User: The target is the PPPDE domain of the DeSI-like protein sdu1 from Schizosaccharomyces pombe.

Target sequence: MKVYINVYDLMPDSPVNKLAWTLGLGIYHTGLVLEGKEYAFGAHEIPGSTGVFATMPRPPLEGCRWRCSIALPNCTLPKPDVDRILIRLSQEFTGLSYSLLERNCNHFTNAAAIELTGSPIPSFLNRISRIGLAFPTITNALL

Starting minibinder: QPEAVLAASDDAYVRFEPAKDKDGNPYLKPILIDPKTGKEIDKDDPNYKYTEKKGRVKGESGDDKPAVFVSVKKR

Modelled complex:
Amino acid sequence: MKVYINVYDLMPDSPVNKLAWTLGLGIYHTGLVLEGKEYAFGAHEIPGSTGVFATMPRPPLEGCRWRCSIALPNCTLPKPDVDRILIRLSQEFTGLSYSLLERNCNHFTNAAAIELTGSPIPSFLNRISRIGLAFPTITNALL
Amino acid sequence: QPEAVLAASDDAYVRFEPAKDKDGNPYLKPILIDPKTGKEIDKDDPNYKYTEKKGRVKGESGDDKPAVFVSVKKR
Repeated sequence: MKVYINVYDLMPDSPVNKLAWTLGLGIYHTGLVLEGKEYAFGAHEIPGSTGVFATMPRPPLEGCRWRCSIALPNCTLPKPDVDRILIRLSQEFTGLSYSLLERNCNHFTNAAAIELTGSPIPSFLNRISRIGLAFPTITNALL
Repeated sequence: QPEAVLAASDDAYVRFEPAKDKDGNPYLKPILIDPKTGKEIDKDDPNYKYTEKKGRVKGESGDDKPAVFVSVKKR
């Protein structure tokens, strides 16, 4: 079955952002598309409930803009095994566990991509969060 | 526009399938699957409690979006 990700840019459209995209230094959100459904991960306050959610592909999103779609290798797993992976990830990625730097939507889509296709998402999609973790004094000052 | 749909389930798998409502609008239909048998469970099956709750989910932009939380528990 075909698997791809939709990449959304969280920065305003500008010459600075066009340069950031070229260098892989932007702030991105991703959703993983499988069988006509886009899976993503977000925060909420309900204890024990998953933060993994489904929409139709490329939903209208406030504050972000679709950038591109990136194809992953086909998933060759039987449908029951795909279902088990998505259940387990949904239980792991709870809405209360959401963290901008440590467990965001790109961490979810990366985990799903590896388990469904054997291939991670492109590493630049989460680069800015990794930079934030590596320099906590600077990151804390900016937040 | 279709709402985001989240599944929380102790006793059934919830699979979302693209569908159209009576007005032709696209939405994601919840399909309840018994994890042991792979067979569909009827929403109205008296052995299961099916609930939907409205809520909100927040992503990296800080923007809240409306969501529907689906829960299935075996009685």

Advisor: All structures and binding effects here are computed, not measured.

User: Binder leucine 28 to tyrosine and serine 61 to asparagine: keep or toss, binding-wise?

Advisor: Toss; predicted binding worsens. Neither the start nor this variant can be placed reliably on the target, so contacts offer no explanation.

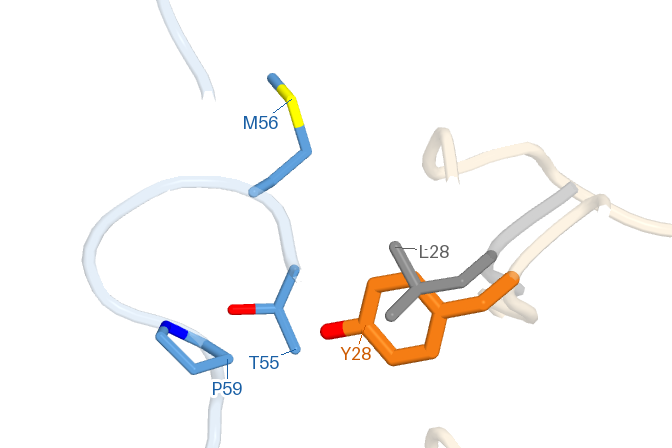
Leucine 28 to tyrosine, overlaid near target Thr55, Met56 and Pro59, with the old side chain gray, the new orange and target residues blue. In every panel, a dashed line is a polar contact in that particular model; the text follows the consensus of the predictions, so the two can differ.

User: Are leucine 6 to phenylalanine and glutamate 60 to alanine likely to strengthen binding?

Advisor: No, they are predicted to weaken it. Where the binder sits remains uncertain.

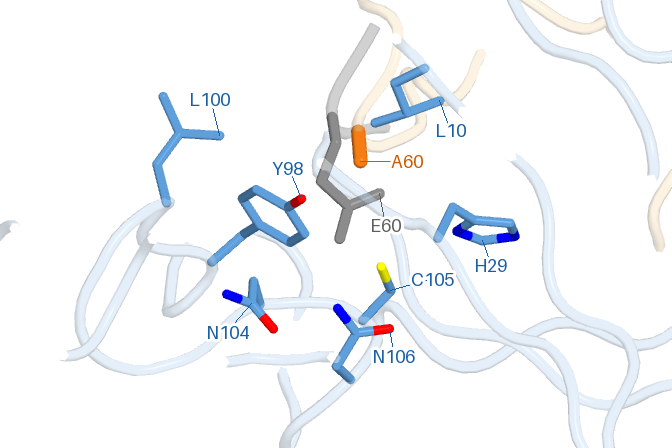
Glutamate 60 to alanine, near target His29, Tyr98 and Cys105.

User: If the binder carried glutamine 1 to glutamate, tyrosine 13 to phenylalanine and leucine 28 to tyrosine, would binding get stronger?

Advisor: No, it is expected to weaken instead, again without a dependable pose.

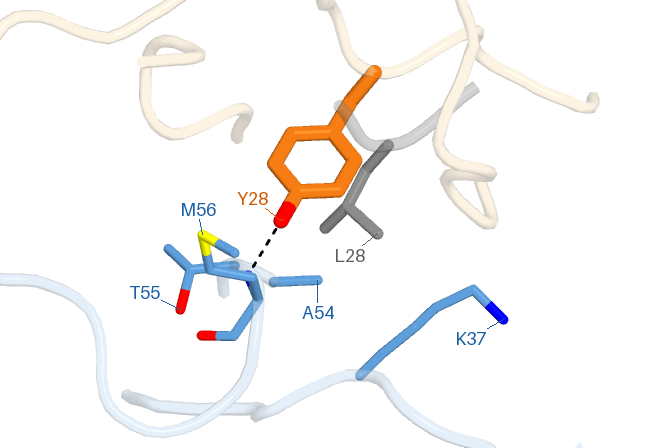
Leucine 28 to tyrosine, near target Lys37, Ala54 and Met56.

User: Do leucine 6 to phenylalanine and glutamate 60 to lysine weaken or strengthen binding?

Advisor: These loop mutations weaken predicted binding and leave the pose unresolved. The start remains the running best.

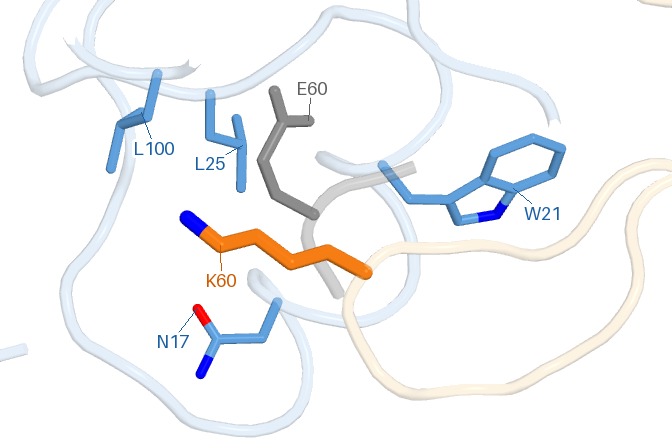
Glutamate 60 to lysine, overlaid near target Trp21, Leu25 and Leu100.

User: Glutamate 3 to phenylalanine, valine 57 to isoleucine and lysine 65 to glutamine, all in strands: keep or toss?

Advisor: Keep; predicted binding improves greatly, and this new running best has a well-defined pose. Binder Phe3 rests against target Phe53, Thr55 and Leu61, and binder Ile57 against target Gly42, His44, Gly51 and Phe53. Binder Gln65 hydrogen-bonds to the target's Glu62 backbone. Hydrophobic packing around target Phe53 plausibly helps, though no single mutation can take the credit.

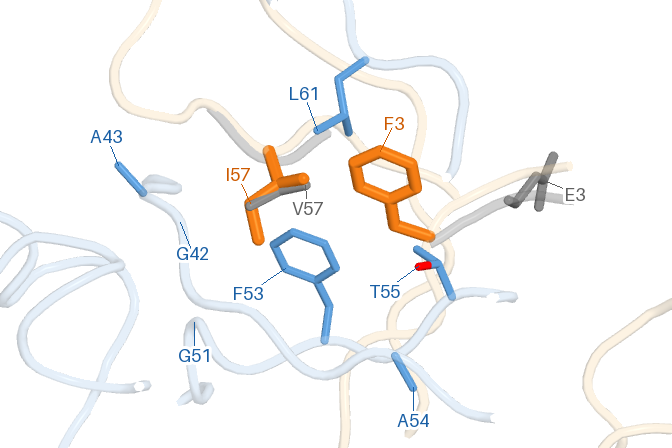
Valine 57 to isoleucine and glutamate 3 to phenylalanine, near target Gly42, Phe53 and Leu61.

User: Are alanine 8 to aspartate and glutamate 60 to lysine likely to strengthen binding? In the binder's loops, Ala8 grazes target Ile87 and Gln91, while Glu60 hydrogen-bonds to target His29, Tyr98 and the Cys105 backbone.

Advisor: No, predicted binding falls sharply. Binder Asp8 meets target Gln91. Binder Lys60 trades glutamate's side-chain hydrogen bonds for one to the target's Tyr28 backbone, and binder Glu17 loses its salt bridges. A long, positive side chain may suit position 60 poorly.

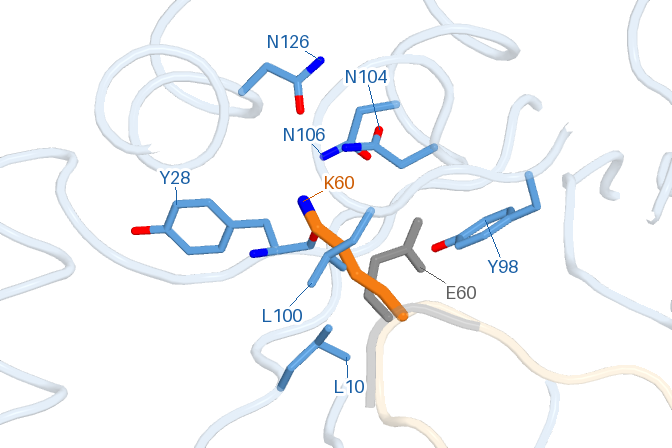
Glutamate 60 to lysine, near target Leu10, Tyr28 and Tyr98.

User: With phenylalanine 3 to lysine and alanine 4 to valine, would binding get stronger? Binder Phe3 touches target Phe53, Thr55 and Leu61; binder Ala4 pairs backbones with target Ala54.

Advisor: No, predicted binding stays about the same, and the running best stands. Binder Lys3 still reaches target Phe53 and Thr55, perhaps through its hydrocarbon stem, and valine preserves the backbone pairing.

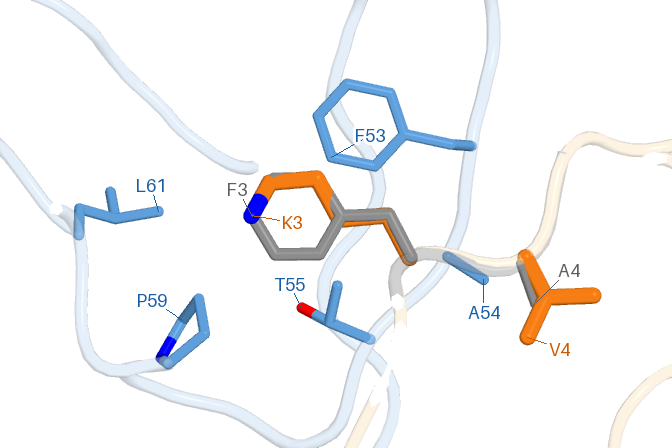
Phenylalanine 3 to lysine and alanine 4 to valine, near target Phe53, Ala54 and Thr55.

User: Does combining phenylalanine 3 to lysine with glutamate 60 to lysine weaken or strengthen binding?

Advisor: It weakens modelled binding. Binder Lys60 again lacks the bonds to target His29 and Cys105. Since binder Lys3 is tolerated in the previous variant, position 60 is the likelier cause.

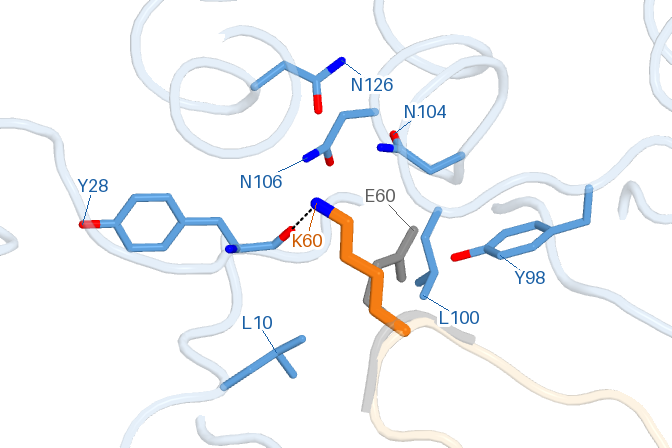
Glutamate 60 to lysine, near target Tyr28, Tyr98 and Asn104.

User: Alanine 4 to glutamine and aspartate 63 to lysine: keep or toss? The binder's loop residue Asp63 touches target Glu62 and hydrogen-bonds to the target's Gly63 backbone.

Advisor: Keep; predicted binding improves, making this the running best. Binder Gln4 retains the backbone pairing with target Ala54, and binder Lys63 lies against target Glu62 and Gly63. Swapping a negative charge for a positive one beside that glutamate may help, though neither mutation is tested alone.

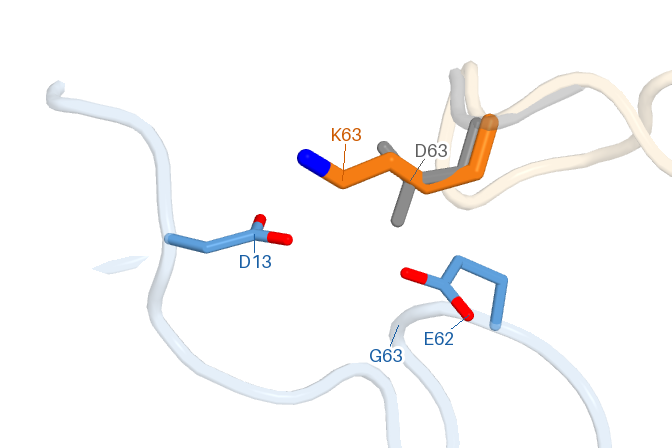
Aspartate 63 to lysine, near target Asp13, Glu62 and Gly63.

User: Are arginine 56 to valine and lysine 63 to histidine likely to strengthen binding? The binder's strand residue Arg56 only brushes target Ala43 and His44.

Advisor: No, they are predicted to weaken it. Both replacements keep the same neighbours, so local contacts explain little. Losing positive charge may matter, as may binder Phe3 and Leu6 slipping off target Phe53.

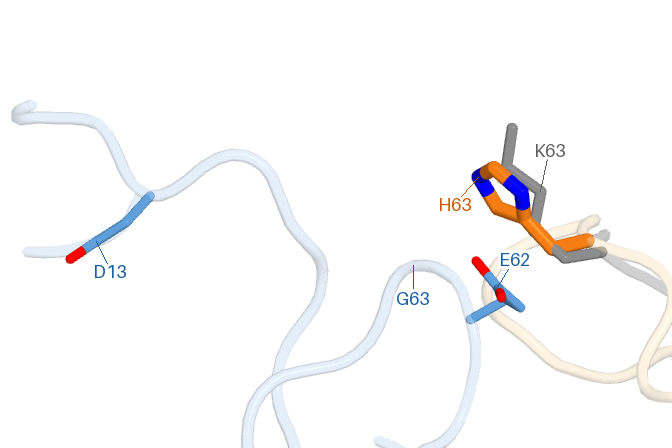
Lysine 63 to histidine, near target Asp13, Glu62 and Gly63.

User: With leucine 6 to aspartate, tyrosine 13 to asparagine and arginine 56 to histidine, would binding get stronger? Binder Leu6 nestles among target Tyr39, Val52, Phe53 and Ser90; binder Tyr13 hydrogen-bonds to target Asp83.

Advisor: No, it is expected to become far weaker. Binder Asp6 touches only target Ser49, binder Asn13 only target Ile87, and binder His56 stays peripheral. A charged side chain probably cannot settle into leucine's largely hydrophobic site, and the lost tyrosine bond may add to the cost.

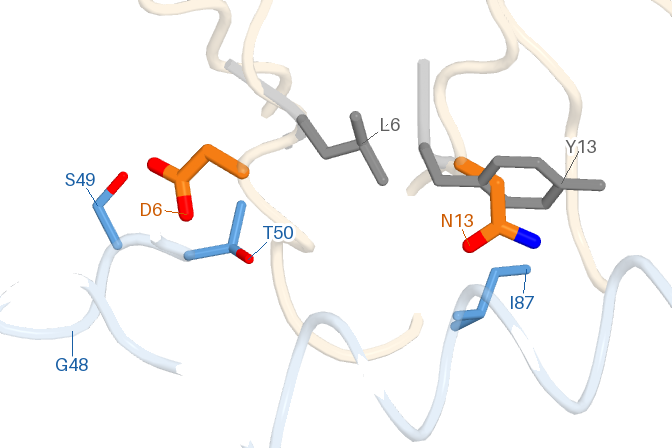
Leucine 6 to aspartate and tyrosine 13 to asparagine, overlaid near target Ser49 and Ile87.

User: Do lysine 58 to phenylalanine and glycine 59 to leucine weaken or strengthen binding? Binder Lys58 pairs backbones with target Ala43, and binder Gly59 skims target Tyr98.

Advisor: They weaken predicted binding severely, and the pose becomes unreliable. This loop may need glycine's small size or flexibility, but the mutations' effects cannot be separated.

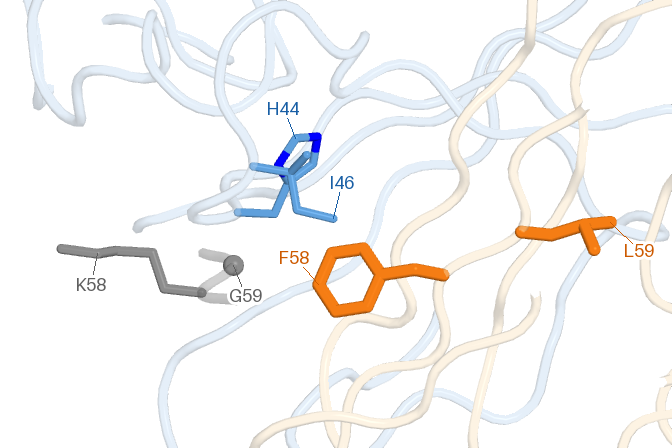
Lysine 58 to phenylalanine and glycine 59 to leucine, overlaid near target His44 and Ile46.

User: Proline 18 to lysine, isoleucine 57 to valine and glutamate 60 to lysine: keep or toss? The binder's strand residue Pro18 touches target Gly36 and Lys37.

Advisor: Toss; predicted binding worsens greatly. Binder Lys18 exchanges target Lys37 for Met56, the shorter binder Val57 misses target His44 and Gly51, and binder Lys60 again loses target His29. Looser packing may compound lysine's poor fit at position 60.

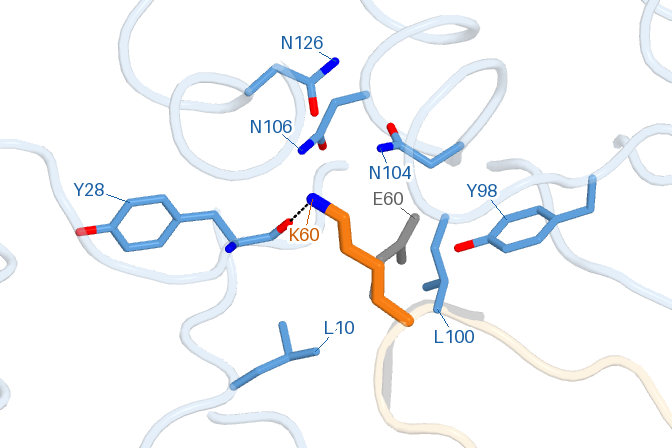
Glutamate 60 to lysine, near target Leu10, Tyr28 and Asn104.

User: Are leucine 6 to valine and serine 61 to leucine likely to strengthen binding? Binder Leu6 and Ser61 hydrogen-bond to the backbones of target Val52 and Glu62, respectively.

Advisor: No, computed binding is far weaker, and both bonds disappear. Binder Val6 retains only target Phe53, while binder Leu61 meets target Asp9, Ile27 and Cys64. Binder Phe3 also loses its packing, suggesting that the first strand shifts.

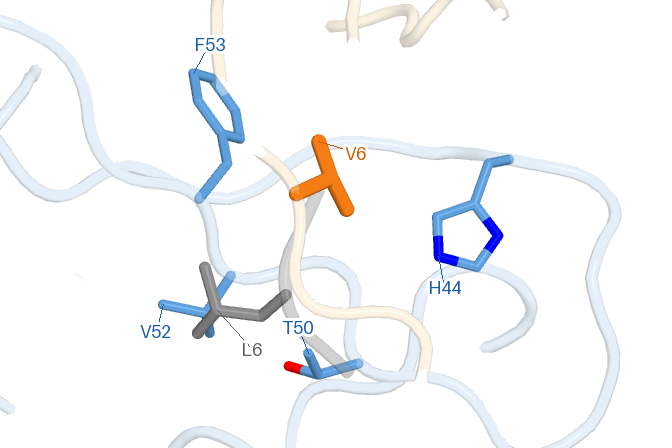
Leucine 6 to valine, overlaid near target Val52 and Phe53.

User: With arginine 15 to aspartate and proline 35 to lysine, would binding get stronger? The binder's strand residue Arg15 forms a salt bridge with target Asp83 but sits near positively charged target Lys79. Binder Pro35, in a loop, has no lasting contact.

Advisor: Yes, slightly, by prediction, so this becomes the running best. Binder Asp15 forms salt bridges with target Lys37 and Lys79, and binder Lys35 grazes target Ile87. The gain may be small because the aspartate lies near negatively charged target Asp83, and binder Glu17 loses its bridges to the same lysines.

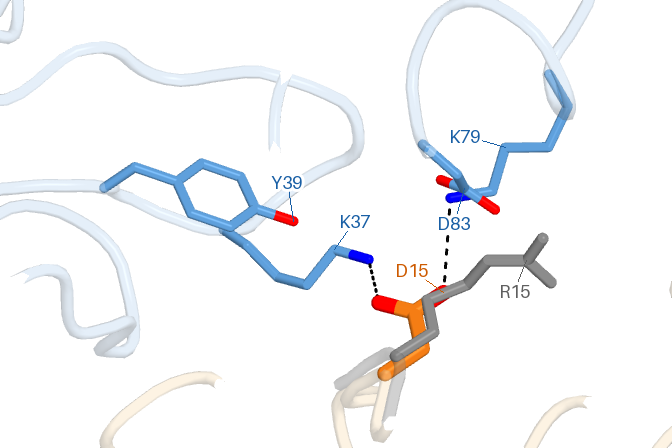
Arginine 15 to aspartate, near target Lys37, Lys79 and Asp83.

User: Do alanine 8 to threonine and phenylalanine 69 to threonine weaken or strengthen binding? Binder Ala8 touches target Ile87, and the binder's strand residue Phe69 covers target His44 and Ile46.

Advisor: They weaken predicted binding greatly. Binder Thr8 adds contact with target Gln91, but binder Thr69 scarcely reaches target Ile46 and Ser49. Losing the broad aromatic surface is a likely cause, though crowding at position 8 could contribute.

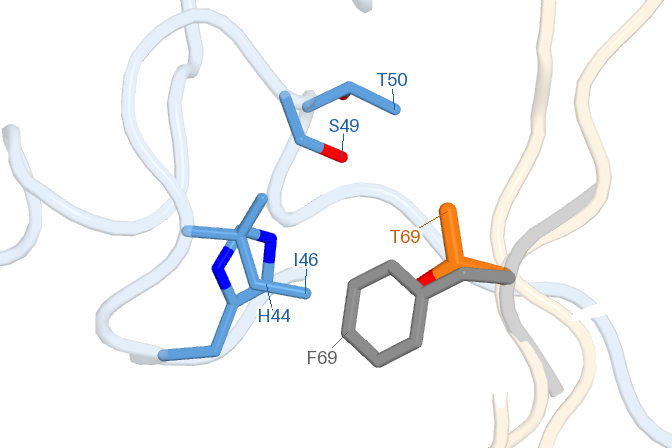
Phenylalanine 69 to threonine, near target His44, Ile46 and Ser49.

User: Glutamate 60 to leucine and phenylalanine 69 to proline: keep or toss?

Advisor: Toss; modelled binding is much worse. Binder Leu60 touches target Leu10, Leu100 and Cys105 but cannot make glutamate's side-chain hydrogen bonds. Binder Pro69 loses target His44 and, lacking a backbone NH, may disrupt its strand.

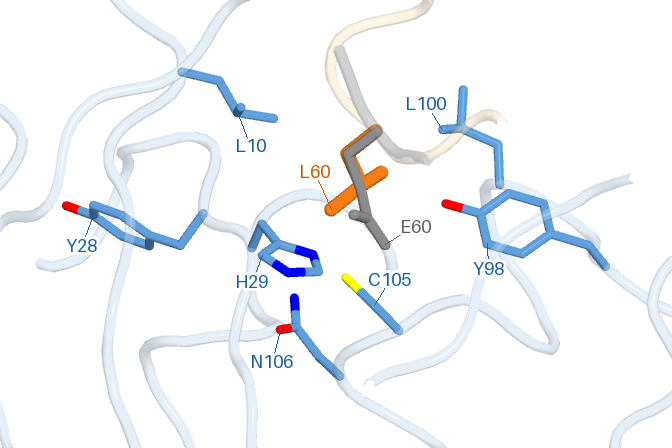
Glutamate 60 to leucine, near target Leu10, His29 and Leu100.

User: Are leucine 6 to threonine and isoleucine 57 to threonine likely to strengthen binding? Both existing residues lean on target Phe53.

Advisor: No, they are predicted to weaken it. Binder Thr6 hydrogen-bonds to target Ser90, and binder Thr57 to the target's Ala43 backbone, but both pack less extensively. The new polar bonds apparently do not repay the lost hydrophobic contact.

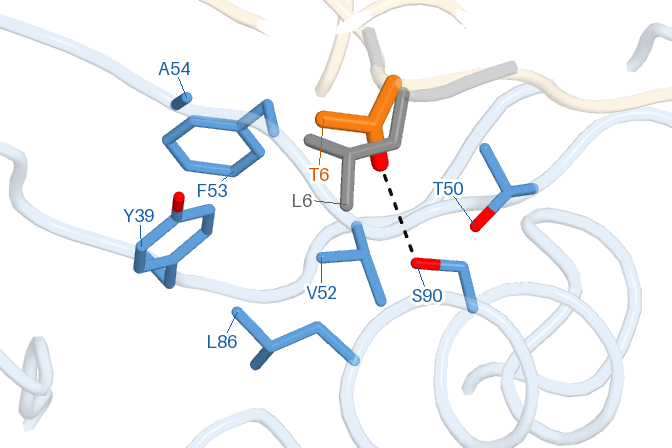
Leucine 6 to threonine, near target Tyr39, Val52 and Ser90.

User: With glutamate 60 to alanine and serine 61 to asparagine, would binding get stronger? Binder Glu60 still bonds to target His29, Tyr98 and Cys105, and binder Ser61 to target Glu62.

Advisor: No, predicted binding stays about the same, so the running best stands. Binder Ala60 touches only target His29, while binder Asn61 keeps the bond to target Glu62 and meets target Cys64. Glutamate's hydrogen bonds may therefore be dispensable, unless asparagine compensates.

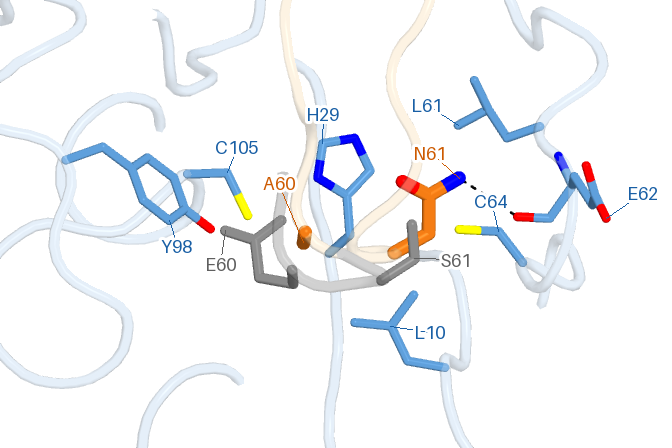
Glutamate 60 to alanine and serine 61 to asparagine, near target His29, Glu62 and Cys64.

User: Which design is best overall?

Advisor: The one carrying Phe3, Gln4, Asp15, Lys35, Ile57, Lys63 and Gln65, which is predicted to bind far better than the start.

Final sequence: QPFQVLAASDDAYVDFEPAKDKDGNPYLKPILIDKKTGKEIDKDDPNYKYTEKKGRIKGESGKDQPAVFVSVKKR

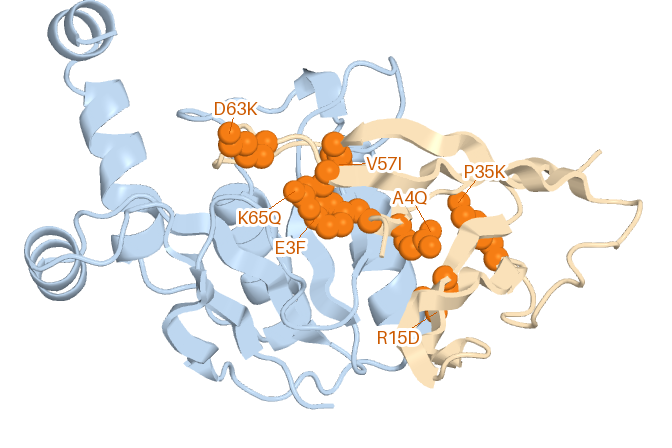
The final complex, with the target pale blue, the binder pale orange and side chains that differ from the start as orange spheres.

User: What does this target want from a binder?

Advisor: The predictions favor hydrophobic side chains around target Phe53 and His44: leucine at binder position 6, isoleucine at 57 and phenylalanine at 69. Binder Phe3 extends that surface, though lysine appears tolerable there. Binder positions 4, 6 and 58 pair backbones with target Ala54, Val52 and Ala43.

Around this core, they favor binder Lys63 and Gln65 beside target Glu62, binder Tyr13 against target Asp83 and, more tentatively, binder Asp15 near target Lys37 and Lys79. Binder position 60 accepts glutamate, or alanine alongside Asn61.

They disfavor smaller or polar replacements at binder positions 6, 57 and 69, lysine or leucine at 60, and added bulk at 8 or at 58 and 59. Because every variant combines mutations, each single-position preference remains an inference.